# Minibinder mutants against a Bacillus serine protease

The target is a serine protease from Bacillus.

Target sequence: MKQIKIEQEELLKQFTEFIPWSGRHLVKLFELKSGLHPLGSGGLLKYKDRYFVLTNAHVIKDVEDKNDIRIPYMINDSQTHSMNIIDIKFNIPDDIAILEVNLDDNLNRSNYRFLDSSFIDINLKEYTDNTNILYLHGYPSGRTNIDEKNKEVDMETLPYCTFVAKYDDSIGSLLAIIDDEVIDEHQTTILTPVVSGMSGSFVYGYYLEEPKFKLIGVLTNWYITDKRLEIYPIQEFIDYIDQNCFSNN

Starting binder: FDPKKIVGDLTPDEFAEKFKEMNRQLRRRAREQSEELDRQGNWEKNQDRRRYRLGGPDDDFLRRER

All structures here, and all verdicts on whether a mutation strengthens, weakens or maintains binding, are computed rather than measured.

## Mutant 1

K to L at position 4 with F to K at position 61 is predicted to be harmless. The binder's F61 lies against a target patch including L36, R70, P72 and T80, whereas K61 finds no lasting partner and the pose shifts. Binder L4 and L54 gain packing on target E209 and L36, respectively, which may compensate. The starting binder remains the incumbent.

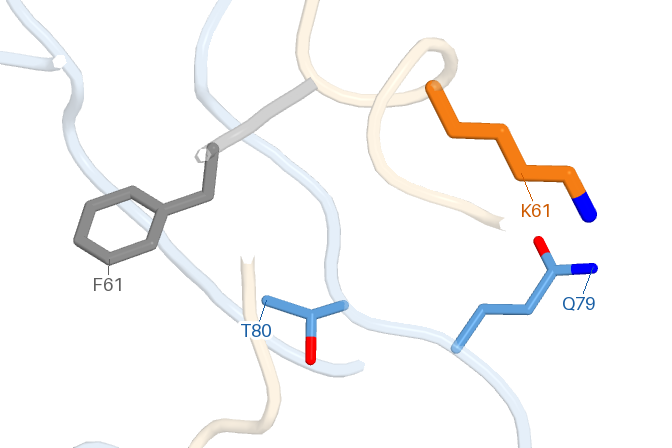
F to K at position 61 near target Q79 and T80, with the old binder overlaid on the new pose, the old side chain gray, the new one orange and target residues blue. These views use one predicted model apiece and draw its polar contacts as dashes; the text goes by what most predictions agree on, which may be fewer bonds.

## Mutant 2

F to G at position 19 with L to P at position 54 is disfavored by the calculation and dropped. In the incumbent, helical F19 rests on target I133, C161 and T162, and L54 makes a backbone hydrogen bond to target K151. The mutant cannot be placed reliably. Plausibly, glycine gives up hydrophobic packing or proline disrupts the backbone pairing.

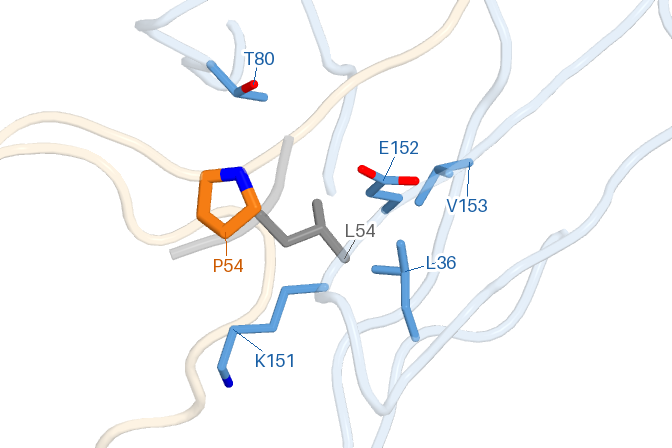
L to P at position 54, with target L36, T80 and K151 to V153.

## Mutant 3

Pairing F to M at position 19 with D to E at position 58 leaves the prediction about level, so neither is kept. Methionine preserves hydrophobic contact with target I133 and C161 and trades T162 for F163. The binder's longer E58 hydrogen-bonds to target Q79, without a net gain.

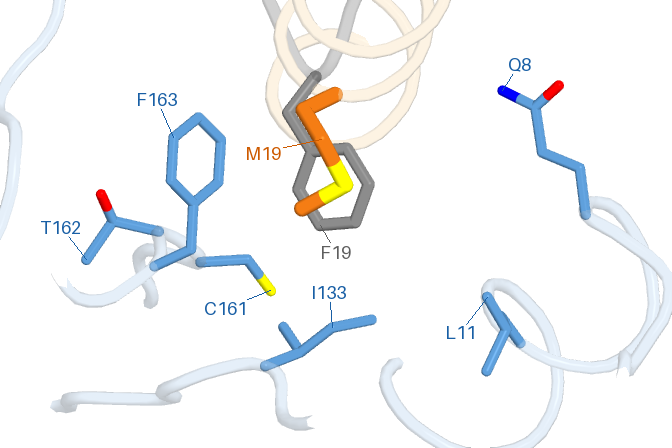
F to M at position 19, with target I133, C161, T162 and F163.

## Mutant 4

D to L at position 58 is neutral in the calculation, and the incumbent stays. The loop aspartate only grazes target Q79, and leucine only grazes target L32 and L36, suggesting that neither contributes much.

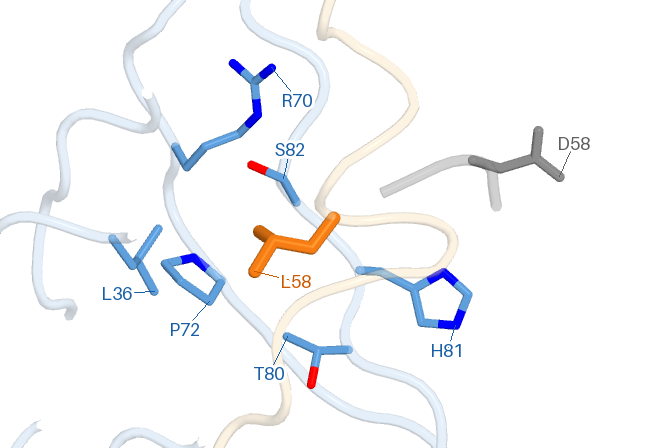
D to L at position 58, old binder overlaid on the new pose, with target L36, R70, P72 and T80.

## Mutant 5

I to Y at position 6 plus R to V at position 29 is predicted to be harmless but is not adopted. The binder's Y6 reaches target L208. In the helix, valine keeps contact with target T16 but loses arginine's packing on target L12 and salt bridge to E9. Gain and loss may cancel, or both may be small.

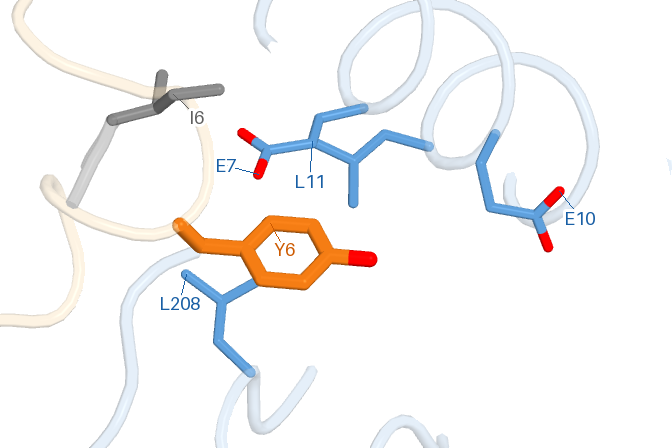
I to Y at position 6, old binder overlaid on the new pose, with target E7, E10, L11 and L208.

## Mutant 6

With I to P at position 6 and F to M at position 19, the calculation shows no preference, and the incumbent holds. Binder P6 meets target K5, while M19 again covers target I133, C161 and F163. The binder's N-terminal loop gains backbone hydrogen bonds to target Q8 and E9, but its helix loses polar contacts with the same residues.

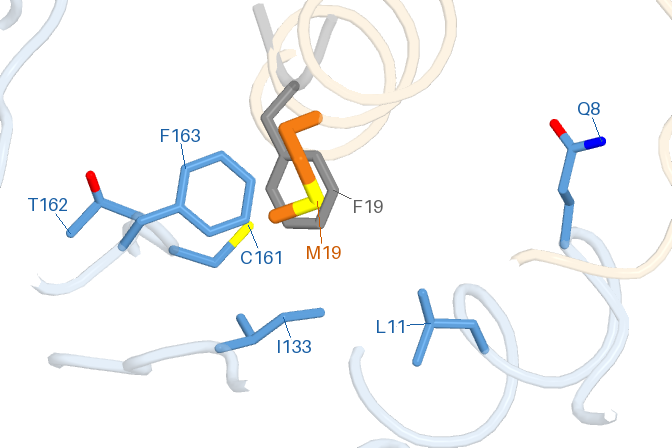
F to M at position 19, with target Q8, L11, I133, C161 and F163.

## Mutant 7

A to E at position 30 with R to L at position 50 is predicted to be harmful and is discarded. The binder's helical E30 adds hydrogen bonds to target H137 and T157. In its strand, L50 lies against target P72, M74 and M155 but lacks arginine's hydrogen bonds to target G23, Y112 and Y139 and the backbone pairing with M155. The lost pairing may be the cost, though the two mutations cannot be separated.

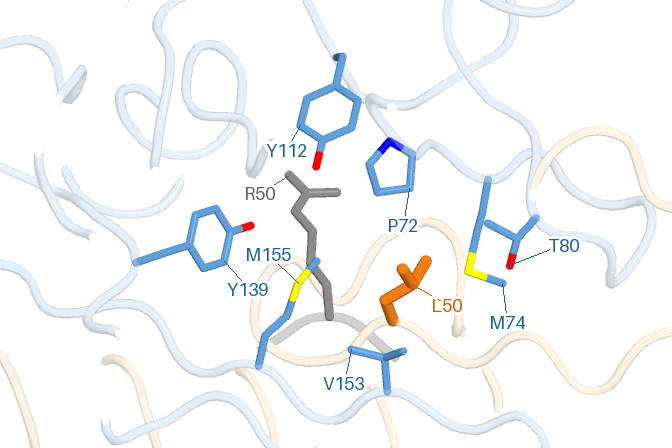
R to L at position 50, with target P72, M74, Y112, Y139 and M155.

## Mutant 8

R to P at position 50 is neither favored nor disfavored, leaving the incumbent in place. Proline also forfeits arginine's side-chain hydrogen bonds, yet it sits against target Y139 and M155 and retains the backbone bond to M155. This suggests that strand pairing matters more here than the charged side chain.

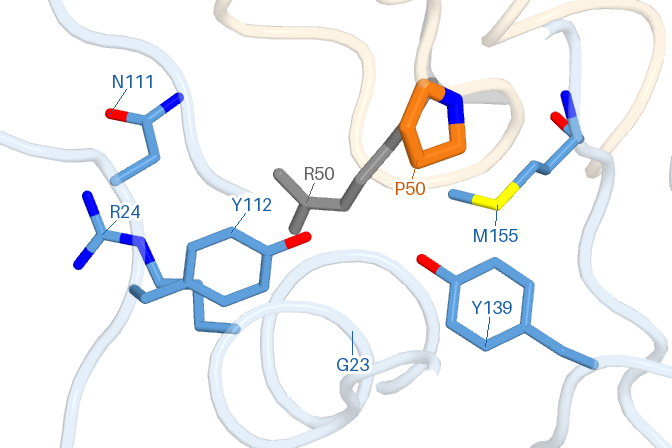
R to P at position 50, with target G23, Y112, Y139 and M155.

## Mutant 9

G to N at position 56 makes little computed difference and is not kept. Neither residue holds a contact with the target, which probably explains the tolerance at this loop position.

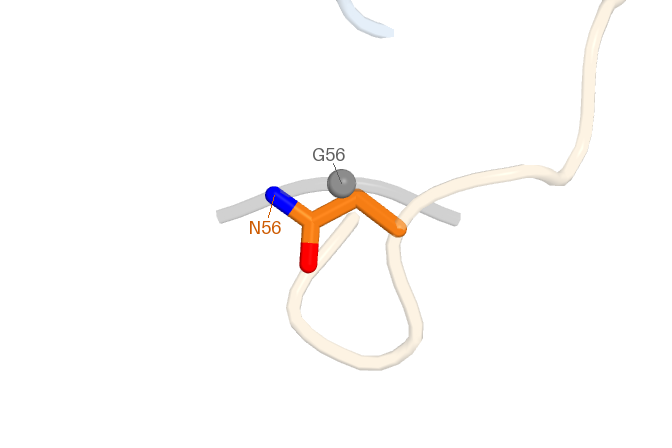
G to N at position 56, with no target residue near enough to draw.

## Mutant 10

Together, F to Y at position 1 and R to K at position 64 are predicted to be harmless, and the incumbent is unchanged. The binder's first residue lets go of target E7. Its K64 exchanges arginine's contacts with target L32 and K33 for a hydrogen bond to the L32 backbone and a salt bridge with target D68, perhaps an even trade.

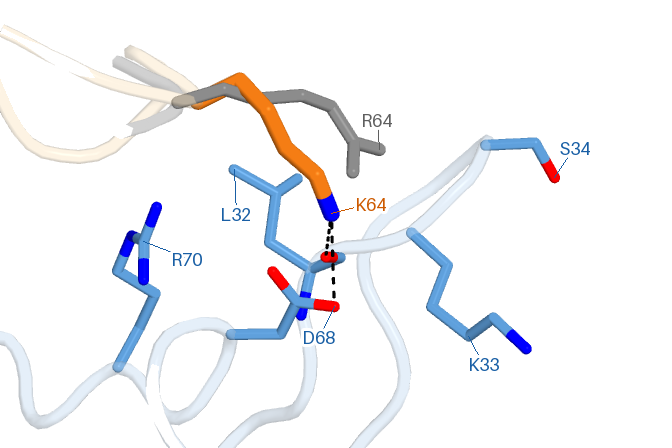
R to K at position 64, with target L32, K33 and D68.

## Mutant 11

D to Y at position 48 is favored by the calculation, and this mutant becomes the incumbent. The residue sits just before the binder's strand. Tyrosine gives up aspartate's side-chain hydrogen bond to target T157, keeps the backbone bonds, and adds packing against target I19 and P20. Covering that nonpolar patch with a ring likely outweighs the lost polar contact.

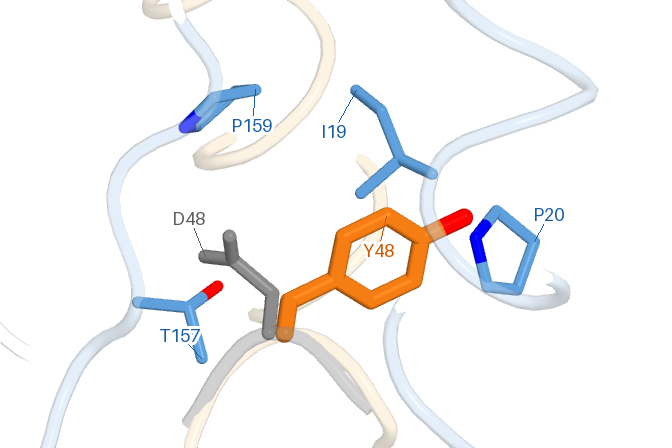
D to Y at position 48, with target I19, P20, T157 and P159.

## Mutant 12

K to S at position 18 and D to S at position 59 are jointly predicted to be helpful, and both join Y48 in the incumbent. The old residues hardly reach the target. Now helical S18 hydrogen-bonds to target Q8, and loop S59 to the backbone of target T80. The binder's N-terminal loop also gains backbone bonds to target Q8 and E9. Small hydroxyl side chains may permit a closer fit, but neither can be credited alone.

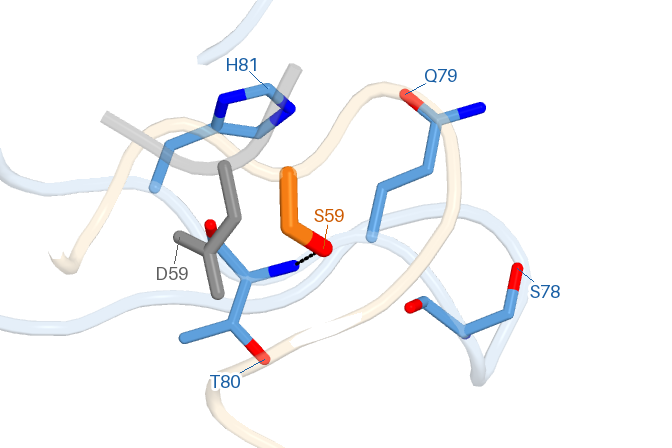
D to S at position 59, with target S78 to H81.

## Mutant 13

Y to K at position 52 comes out about even in the calculation, so tyrosine stays. Lysine loses the hydrogen bond to target Y112 but preserves strand pairing with target V153 and packing on P72, M74, T80 and M155. Its aliphatic stem seems able to stand in for the ring.

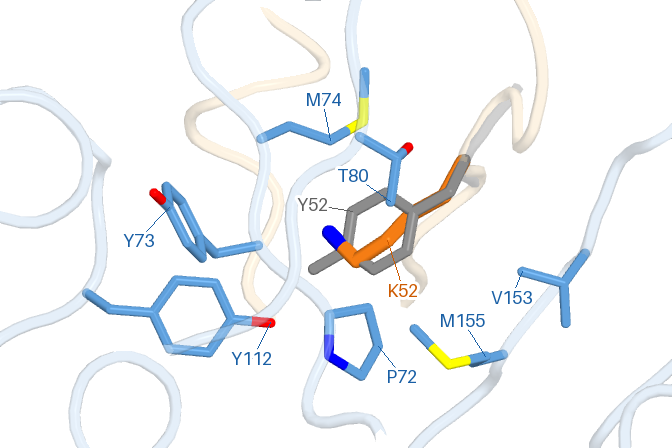
Y to K at position 52, with target P72, M74, Y112, V153 and M155.

## Mutant 14

For D to R at position 58, predicted binding is essentially unchanged, as is the incumbent. Arginine keeps the contact with target Q79 and adds a salt bridge to target D77. An ion pair between loops may do little more than repay the cost of shedding water.

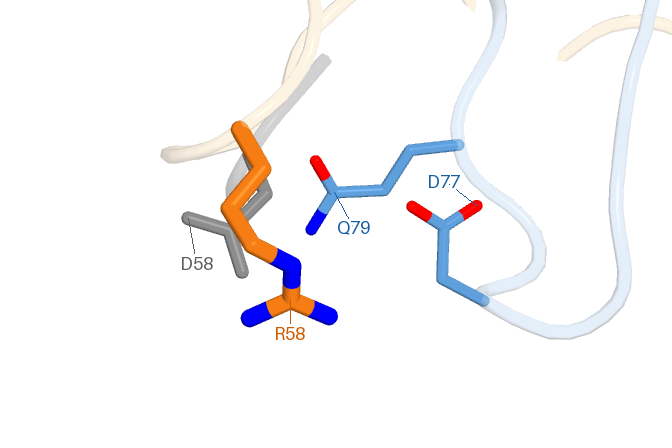
D to R at position 58, with target D77 and Q79.

## Mutant 15

F to M at position 19 with N to S at position 23 is favored by the calculation, and both helix mutations enter the incumbent. Methionine keeps target I133 and F163 while releasing C161 and T162. Serine, like asparagine, lies against target Y160 and C161 and hydrogen-bonds to the C161 backbone. Binder F15 and A16 gain packing on target I133 and F163, respectively, so the helix may settle more snugly. M19 appears in neutral mutants 3 and 6, which hints that serine or the combination matters, though the backgrounds differ.

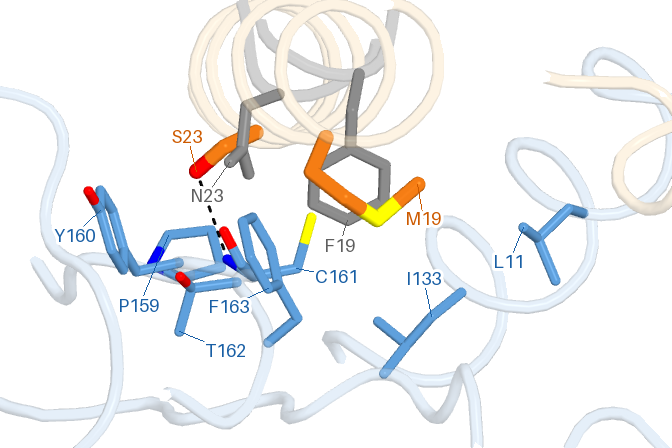
F to M at position 19 and N to S at position 23, with target I133 and Y160 to F163.

## Mutant 16

K to E at position 45 is predicted to be harmless and is not carried forward. Either side chain merely brushes target N111, so charge at this loop position appears unimportant.

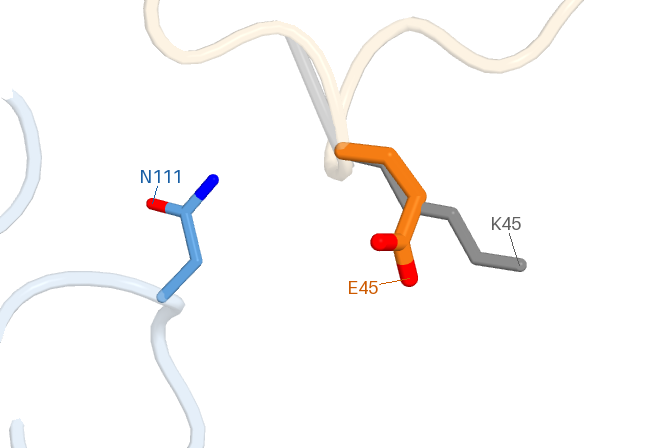
K to E at position 45, with target N111.

## Mutant 17

Combining I to P at position 6 with D to E at position 13 has no clear computed effect, and the incumbent stands. Proline keeps isoleucine's contact with target K5 but loses target I6 and E7, possibly offset by a salt bridge from binder K4 to target E9 and new backbone bonds nearby. Helix position 13 has no stable target contact either way.

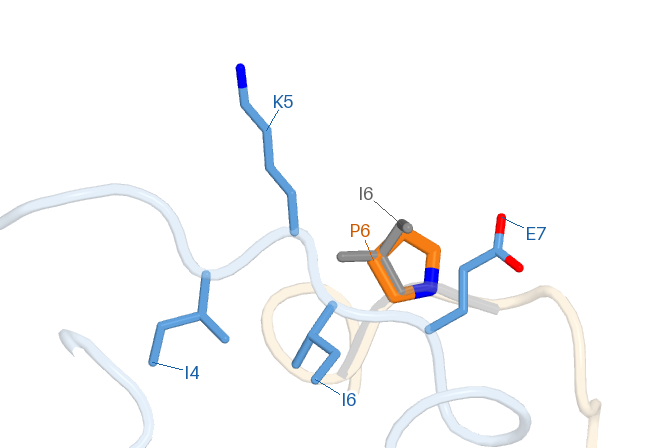
I to P at binder position 6, with target I4 to E7.

## What the predictions favor

The best design carries S18, M19, S23, Y48 and S59 and is predicted to bind far better than the start.

Final binder: FDPKKIVGDLTPDEFAESMKEMSRQLRRRAREQSEELDRQGNWEKNQYRRRYRLGGPDSDFLRRER

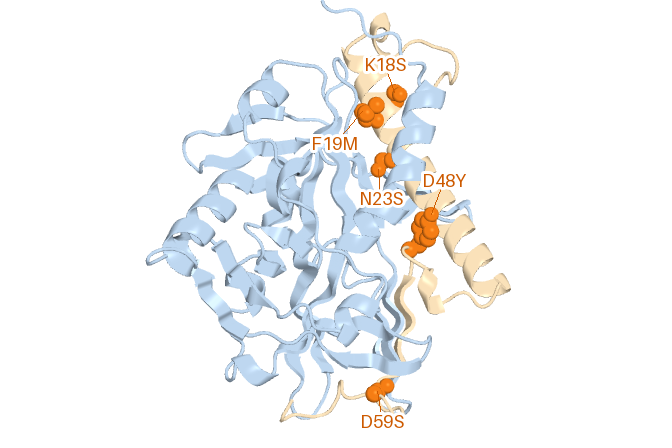
The final complex, with the target pale blue, the binder pale orange and side chains that differ from the start as orange spheres.

Along the binder's helix, the predictions favor hydrophobic residues at 15, 19, 22 and 26, covering the target surface around L12, I133, C161 and F163. Small hydrogen-bonding residues suit binder positions 18, 23 and 59, although each is favored only alongside another mutation. The clearest single preference is an aromatic ring at binder position 48, over target I19 and P20.

Binder positions 48, 50, 52 and 54 pair through their backbones with target T157, M155, V153 and K151. Side chains at 50 and 52 can vary where pairing and packing survive. Binder positions 13, 45, 56 and 58 and both terminal loops tolerate the mutations tried, even at the well-packed F61, and extra peripheral salt bridges bring no evident gain.

The combinations to avoid are G19 with P54 and E30 with L50. By inference, the calculation favors binders that keep both the helix's hydrophobic face and the strand's backbone pairing intact.